An antibody Fv against a cytochrome c oxidase assembly factor

A tryptophan on a helix marks this site, among aliphatic side chains and near an acidic stretch. The target is mitochondrial cytochrome c oxidase assembly factor 4-like protein from Percomorphaceae. Every structure and binding outcome here is computed, and none is measured.

Target sequence: MASPSPHDRSRKDDEDDPVEQMISRTGCAELHYAVQDCMAEHQDWRVCQTQVQAFKDCMMNFQNRRKEQLKKQQVSTDSAAR

Starting Fv: VH: QVQLVQSGAEVKKPGSSVKVSCKASGGTFKHHILSWVRQAPGQGLEWMGWIIPIFYPLNYAQKFQGRVIITADESSNTAYMELNSLKSEDTAVYYCAKGLDPPSPTQLYPKRIVLDIWGQGTMVTVSS VL: DIVLTQTPLSLPVSLGDQASISCRSSQSLVSSKGNNYLHWYLQKPGQSPKLLIYKASNRASGVPDRFSGSGSGTDFTLKISRVEAEDLGVYFCSQSLDGLTATFGAGTKLELK

Computed backbone of the complex, before any changes:
């Protein structure tokens, strides 16, 4: 783990990014940064396919876990409402 | 200039499912926010969910959780919306729409849902 | 849940009239950076919606300057300085403050008297 960080994530854009904030809570933030860095360097999605696929896989796994959690929450709510 | 072309009208029975396609031409939508919006006859617009096709983050409106599945196929530049357990109140025109372009290369997608380009709509009729 | 209330629901006009449509939000639509995430769409008869105004006051590409948006926080207005036949249809306001969801107003039908 190199320090200092190769990418400063404490700086804010001119506008907030709710989607990035959601991504940061998924455990996929570093993979998101890797896509951003690759695209900033190459500006060609074909060069960045490895980073894109890794981030995509991470996000798909998160969405599956969220779906499972929502199923459990819905079962608990139905029990309380009955 | 990006255009979104949707699949044709469908007539469905209650309890069945429908899968509507949305194909981009003249450009790409894969690193934009792509939304699905429906409109029941004579009614307003109802947002259903969005996806960023290239990375697969997505969000559904609470009303459709558990019934809607939004997917994308990068190789065909096509997105899909599947709605399960259809009811008569699901009779509507279903639109896909893409967001505005990102303002810079390091912003991989728009930060907000602002629906710039709309598909022509797909009528789904649910009746016995 | 953010609720958008449009008034009026129906607005009869004569061609050449000025028209004014209101959208009121149940919550402020101002982001931490001061932007108002309120947008306007026009749906002409038999057509898909089209973006007119984004972030309260910015005209989308190709939208005539007779359309203007104003307002901040919870109260927003769309004005048409001189209504033309091609302006008839249903106007929807929409919000995207949190960026993860969107909602629409019920619509305002602009129609000939």
């Amino acid at each position: 783990m190199a320090s200092p960080s190769p990418h400063d994530r404490s700086r804010k854009d001119d506008e907030d990014d709710p989607v990035e904030q959601m991504i940061s809570r998924t455990g996929c933030a570093e993979l998101h940064y890797a896509v951003q860095d690759c695209m900033a360097e190459h500006q060609d999605w074909r060069v960045c396919q490895t980073q894109v696929q890794a981030f995509k896989d991470c996000m798909m796994n998160f969405q599956n876990r969220r779906k499972e959690q929502l199923k459990k929450q819905q079962v608990s709510t139905d029990s309380a409402a009955r | 200039q990006v255009q979104l072309v949707q699949s044709g009208a469908e007539v469905k029975k209650p309890g069945s499912s429908v899968k509507v396609s949305c194909k981009a031409s003249g450009g790409t939508f894969k690193h934009h926010i792509l939304s699905w919006v429906r409109q029941a006859p004579g009614q307003g617009l109802e947002w259903m969910g969005w996806i960023i096709p290239i990375f697969y983050p997505l969000n559904y409106a609470q009303k459709f959780q558990g019934r809607v599945i939004i997917t994308a196929d990068e190789s065909s530049n096509t997105a899909y919306m599947e709605l399960n357990s259809l009811k008569s109140e699901d009779t509507a025109v279903y639109y896909c729409a893409k967001g505005l372009d990102p303002p810079s290369p390091t912003q991989l997608y728009p930060k907000r849902i602002v629906l710039d380009i709309w598909g022509q709509g797909t009528m789904v009729t649910v009746s016995s | 849940d953010i609720v958008l209330t449009q008034t009026p629901l129906s607005l009869p006009v004569s061609l050449g009239d000025q028209a004014s449509i209101s959208c009121r939000s149940s919550q402020s639509l101002v982001s931490s950076k001061g932007n108002n995430y309120l947008h306007w769409y026009l749906q002409k008869p038999g057509q898909s919606p089209k973006l007119l105004i984004y972030k309260a006051s910015n005209r989308a590409s190709g939208v005539p300057d007779r359309f203007s948006g104003s307002g901040s926080g919870t109260d927003f207005t769309l004005k048409i300085s001189r209504v033309e036949a091609e302006d008839l249809g249903v106007y929807f306001c929409s919000q995207s403050l949190d960026g993860l969801t969107a909602t629409f107003g019920a619509g305002t039908k602009l129609e000939l008297k």

Numbering is sequential along each chain. Binder residues carry VH or VL, and all others are the target's. At the start, VH CDR-H2 and CDR-H3 cover a hydrophobic surface that includes V19 and W45, while VL CDR-L1 meets E15. Each variant is compared with the parent sequence, the best design so far.

What happens with VH W50→I, VH L58→T, VH Y109→V and VL G99→E? The variant comes out far behind in the prediction and cannot be placed reliably. In the parent, VH W50 covers V19 and M22, VH L58 meets Q63, and VH Y109 lies against V19, I23 and H32. Shrinking both aromatics may strip away too much nonpolar surface, though no substitution is isolated.

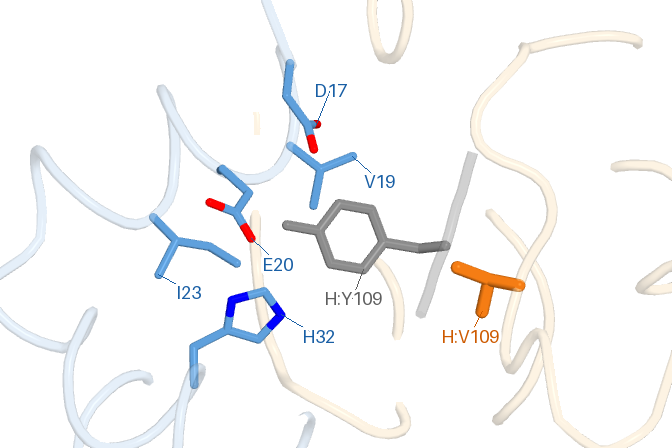
VH Y109→V near target V19, I23 and H32, with the old side chain gray, the new one orange and target residues blue. The close-ups each come from a single predicted structure, whose polar contacts are dashed; the text counts only contacts that most of the models share.

How about VH H31→V, VH Y56→W, VL N35→R and VL G99→V? Predicted binding is about unchanged. VH W56 keeps the tyrosine's contacts with K56 and M60, VL R35 turns a hydrogen bond to E15 into a salt bridge, and VL V99 rests on P18. VH V31 gives up W45, so gains and losses may cancel.

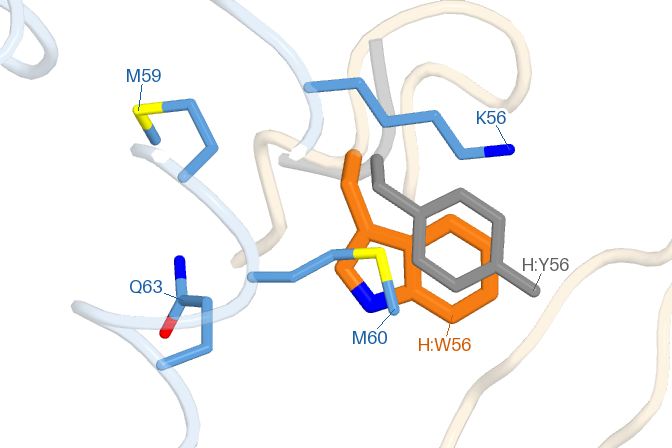
VH Y56→W with target K56, M59, M60 and Q63.

What do VH I54→P and VH Y109→W do together? They are predicted to impair binding. VH W109 keeps the tyrosine's partners, reaches target F55 and hydrogen-bonds to D17. But VH P54 loses the isoleucine's hold on W45 and V52, and VH H31 also leaves W45. Proline, short and rigid, is the likelier liability.

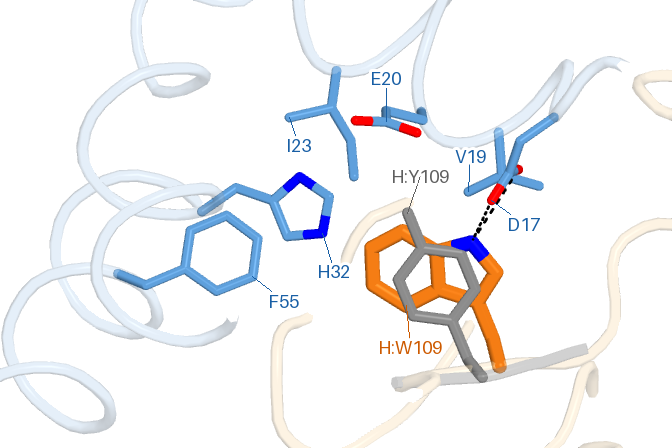
VH Y109→W with target D17, V19, E20, I23, H32 and F55.

And VH F55→Q with VL S31→K? The calculation sees little difference. The phenylalanine touches V35, W45, V52 and target F55, of which glutamine keeps only the last, and VL K31 loses the serine's hydrogen bond to E15. New contacts from VH I52 and VH P57 to V19 may compensate.

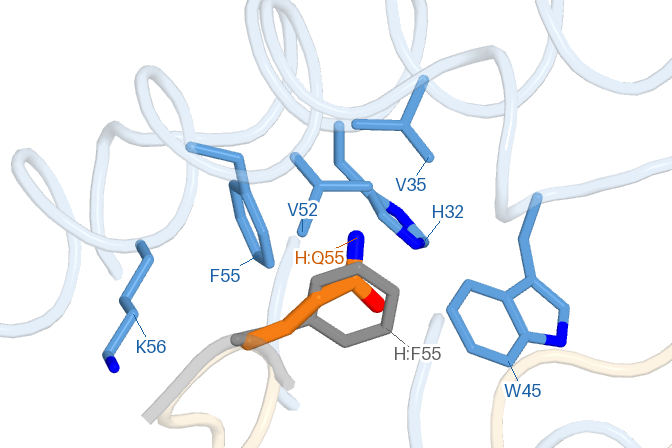
VH F55→Q with target H32, V35, W45, V52, F55 and K56.

How does VL N35→E with VL Y37→R fare? It is expected to be a weaker binder. Both original residues hydrogen-bond to E15, and neither replacement keeps a steady contact. The pose shifts, and VH K111 loses its salt bridge to D13. A glutamate facing this acidic stretch could be repelled, though losing the tyrosine may matter as much.

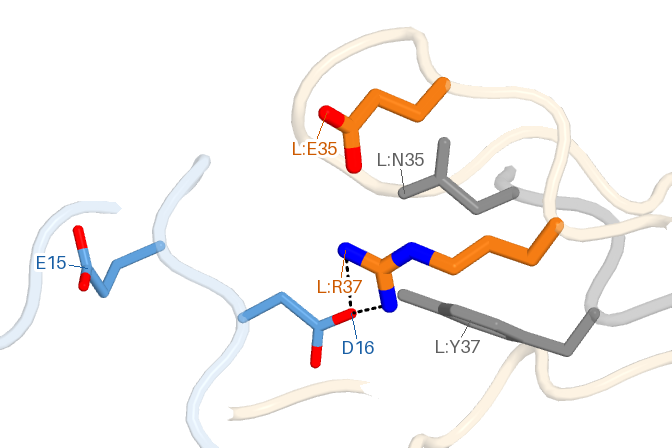
VL Y37→R and VL N35→E with target E15 and D16.

What of VH P53→Q, VH P57→I, VH Y109→W and VL N35→K? This variant comes out ahead in the prediction and becomes the parent sequence. Where proline only grazes the target, VH I57 settles against I23, F55 and M59. VH W109 adds contact with E20 and a hydrogen bond from its indole to D17, while VH Q53 and VL K35 merely brush K56 and E15. Fuller hydrophobic packing is a plausible reason, but the credit cannot be divided.

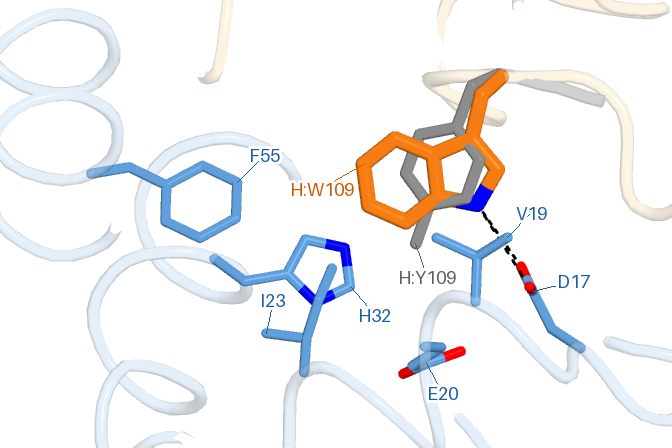
VH Y109→W with target D17, V19, E20, I23, H32 and F55.

Where do VH L58→N and VL K33→I lead? The calculation disfavors them. Asparagine nearly loses the leucine's contact with Q63. VL I33 still touches D14 and E15 but lacks a positive charge to complement them, and VL S32 loses a hydrogen bond to D16. Either substitution could be responsible.

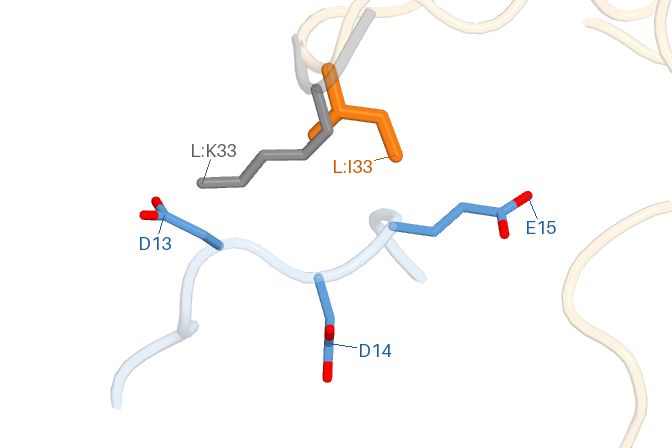
VL K33→I with target D13, D14 and E15.

What about VH L58→V with VL D98→R? The pair is predicted to improve binding and is carried forward. VH V58 keeps Q63, while VL R98 has no steady partner where aspartate grazed P18. The pose shifts, bringing framework VH Y60 and the backbone of VH Q65 into hydrogen bonds with R66, although VH I57 leaves M59. The gain may come from this repositioning.

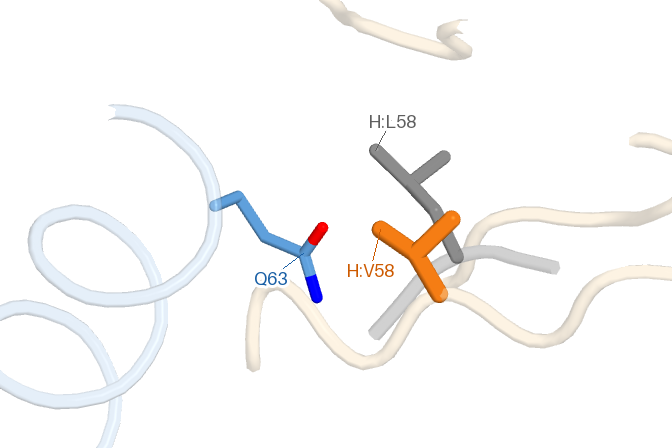
VH L58→V with target Q63.

What follows from VH V58→P and VH L108→I? The variant is strongly disfavored by the calculation, which finds no dependable binding arrangement. In the parent, VH L108 nestles among H32, V35, M39 and F55. Isoleucine branches closer to the backbone and may fit badly there, while proline may distort CDR-H2 beside Q63.

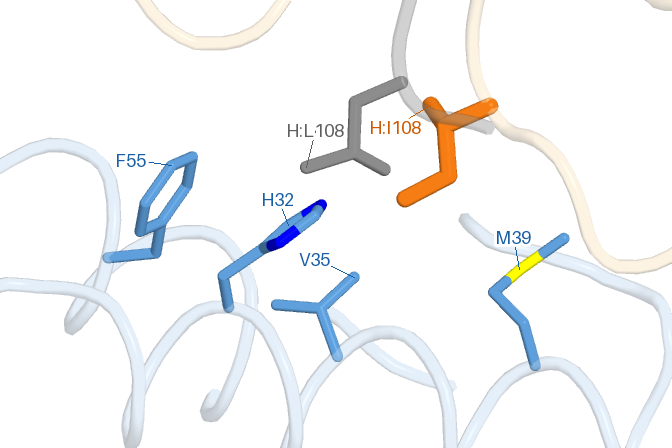
VH L108→I with target H32, V35, M39 and F55.

Suppose VH W109→Y and VL R98→D restore the starting residues? The prediction stays roughly level. Tyrosine keeps V19 and the hydrogen bond to D17 but gives up E20, I23 and H32, while VH K111 gains a salt bridge to D17. Neither residue at VL 98 holds the target, and the arginine appears dispensable.

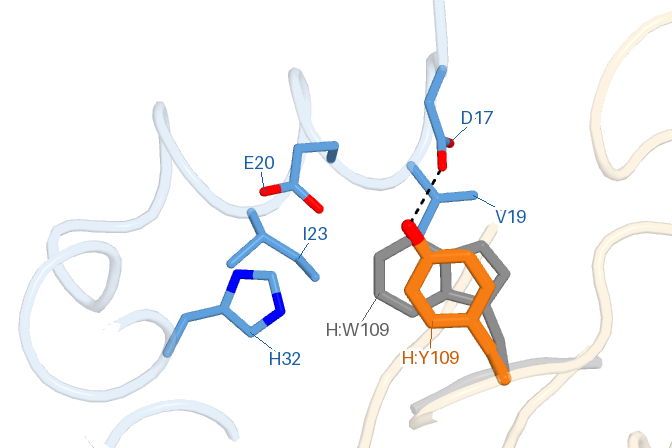
VH W109→Y with target D17, V19, E20, I23 and H32.

And if VH W109→Y comes with VL S32→G? Expected binding hardly moves. Tyrosine again keeps D17 and V19, and VL 32 has no steady contact before or after. An aromatic ring with a hydrogen-bond donor seems sufficient at VH 109.

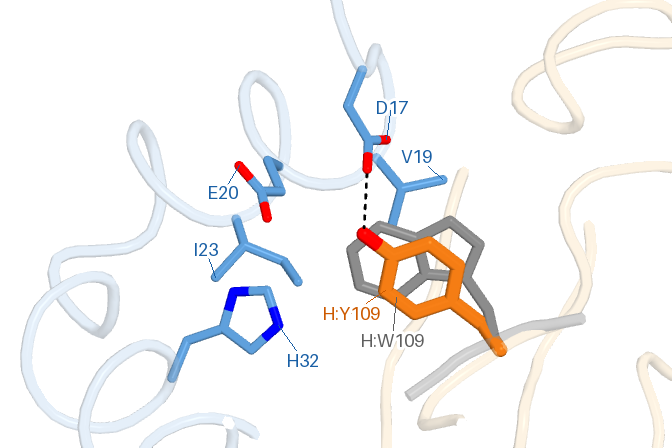
VH W109→Y with target D17, V19, E20, I23 and H32.

How do VH F55→L and VL S32→R compare? They finish about even with the parent in the prediction. Leucine keeps target F55 but releases W45 and V52, and the arginine finds no partner. VH I54 picks up V52 and VH I57 reaches V19, so neighbors may again cover for a smaller side chain.

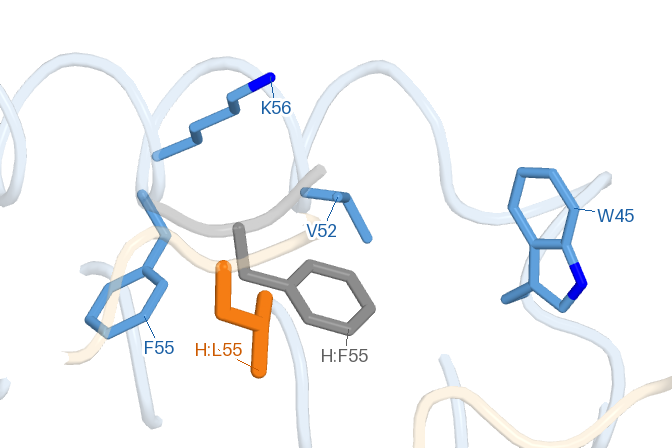
VH F55→L with target W45, V52, F55 and K56.

What is the effect of VH Y56→L with VH L108→T? A weaker binder is expected. VH L56 keeps M60 and trades Q63 for K56. VH T108 hydrogen-bonds to H32 but abandons V35, M39 and F55. A small polar residue probably leaves this hydrophobic patch underfilled, although the lost tyrosine may contribute.

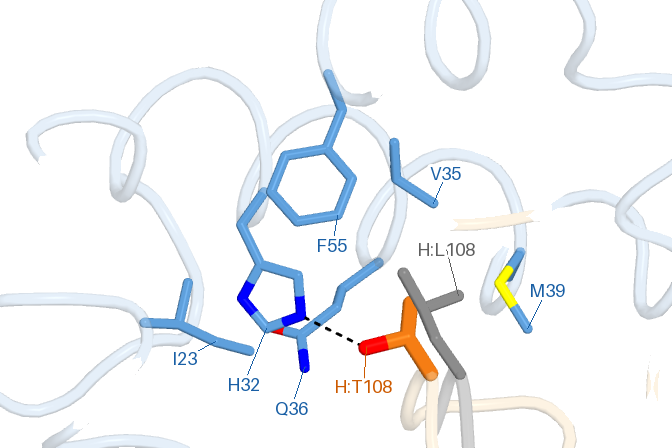
VH L108→T with target I23, H32, V35, Q36, M39 and F55.

What about VH I54→V, VH F55→Y, VL S32→D and VL R98→D? This set comes out behind in the prediction. Both VH substitutions lose W45, and the aspartates make no firm contact. The framework also loses its touch on L70 and the salt bridge from VH E82 to K71. Uncovering W45 from both positions may be the cost.

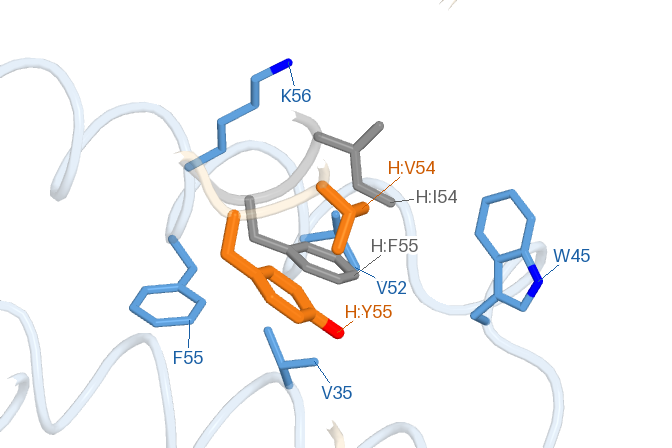
VH F55→Y and VH I54→V with target V35, W45, V52, F55 and K56.

How does VH V58→P fare alongside VH W109→Q? It is predicted to impair binding severely. VH P58 still meets Q63 and adds M59, but VH Q109 keeps only V19, losing the hydrogen bond to D17 and contact with E20, I23 and H32. The missing ring is a plausible cause, yet both variants with this proline fall far behind.

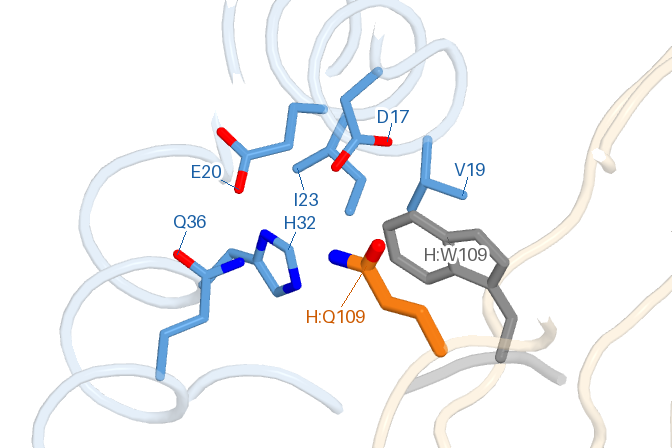
VH W109→Q with target D17, V19, E20, I23, H32 and Q36.

What happens with VH Q107→S, VH W109→Y, VL L97→Y and VL R98→S? The calculation has no clear preference. VH S107 drops the glutamine's hydrogen bond to D17, but VH Y109 still supplies one and touches V19, which may be enough. Neither VL position engages the target steadily before or after.

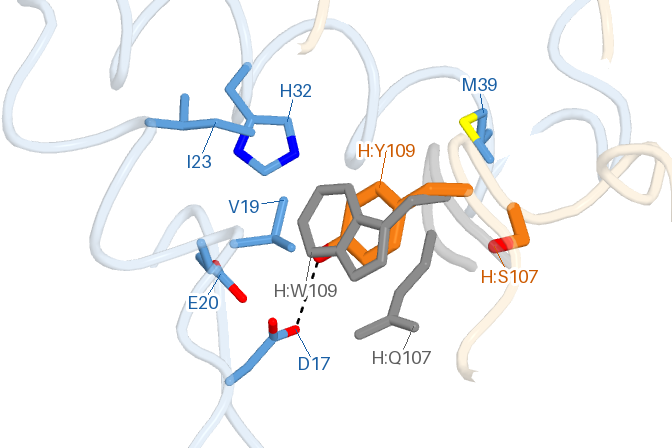
VH W109→Y and VH Q107→S with target D17, V19, E20, I23, H32 and M39.

And VL S31→D with VL R98→S? The variant is favored by the calculation and becomes the parent sequence. Neither position has a steady target contact before or after, so the contacts do not explain the gain.

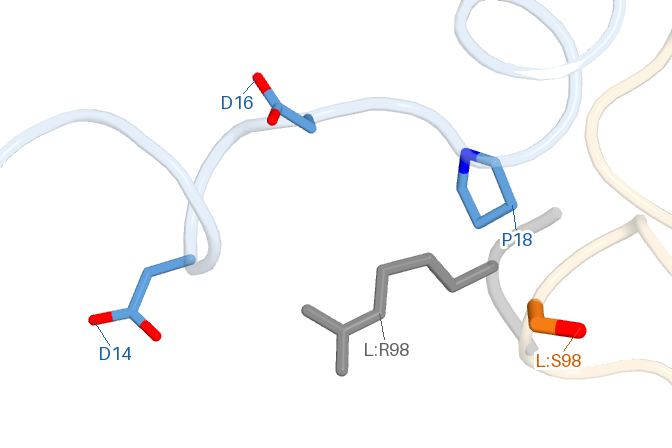
VL R98→S with target D14, D16 and P18.

What do VH F55→W, VH I57→T, VH P103→L and VH P105→M bring? Predicted binding falls sharply, and the modelled placement is unreliable. In the parent, VH F55 and VH I57 both meet target F55, VH P103 skims W45, and VH P105 lies against D44 with a backbone hydrogen bond to W45. Removing the prolines may loosen CDR-H3, while the bulkier ring and polar threonine may upset CDR-H2 packing.

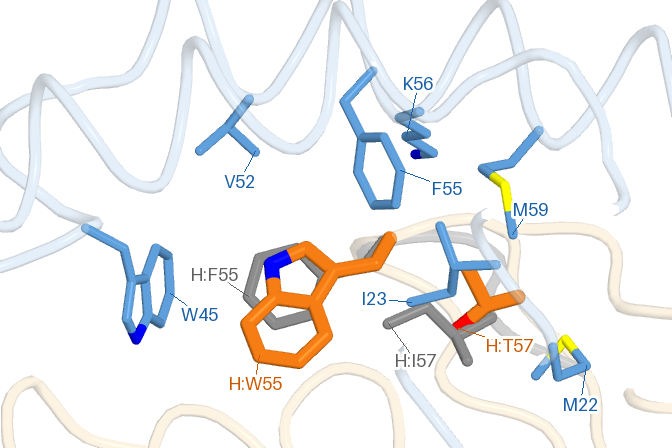
VH F55→W and VH I57→T, laid onto the parent's pose, with target M22, I23, W45, V52, F55, K56 and M59.

The best design overall carries VH P53→Q, VH P57→I, VH L58→V, VH Y109→W, VL S31→D, VL N35→K and VL D98→S. It comes out far ahead of the start in the prediction, with a confidently modelled interface.

Final Fv: VH: QVQLVQSGAEVKKPGSSVKVSCKASGGTFKHHILSWVRQAPGQGLEWMGWIIQIFYIVNYAQKFQGRVIITADESSNTAYMELNSLKSEDTAVYYCAKGLDPPSPTQLWPKRIVLDIWGQGTMVTVSS VL: DIVLTQTPLSLPVSLGDQASISCRSSQSLVDSKGKNYLHWYLQKPGQSPKLLIYKASNRASGVPDRFSGSGSGTDFTLKISRVEAEDLGVYFCSQSLSGLTATFGAGTKLELK

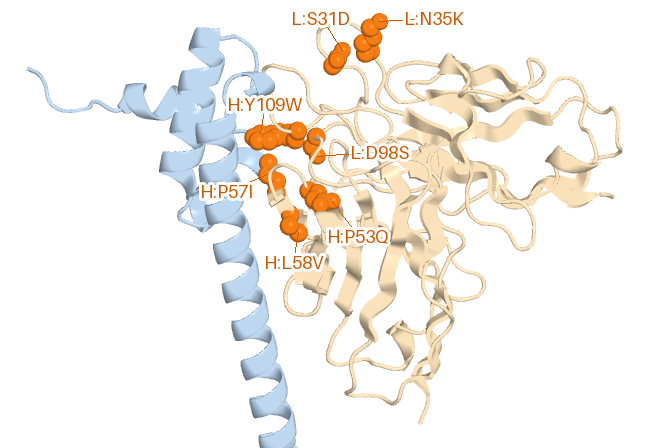
The whole final complex, with the target pale blue, the binder pale orange and side chains that differ from the start as orange spheres.

What, then, does this target want? The predictions favor hydrophobic coverage by VH: isoleucine at VH 54 against W45, isoleucine at VH 57 against target F55, and leucine at VH 108 among V35, M39, W45 and F55. VH 109 suits tryptophan or tyrosine beside D17 and V19, which VH W50 and VL L100 also cover. VH F55 spans W45, V52 and target F55, though smaller residues are tolerated, and VH 58 suits valine or leucine beside Q63. Around this core, the CDR-H3 backbone hydrogen-bonds to W45, VH Y60 to R66, and framework VH E74 and VH E82 pair with K56 and K71.

The predictions disfavor variants with proline at VH 54 or VH 58, a nonaromatic residue at VH 109, a replacement for VH L108, or loss of the CDR-H3 prolines at VH 103 and VH 105. Each of these substitutions comes with others, so the cautions remain inferences.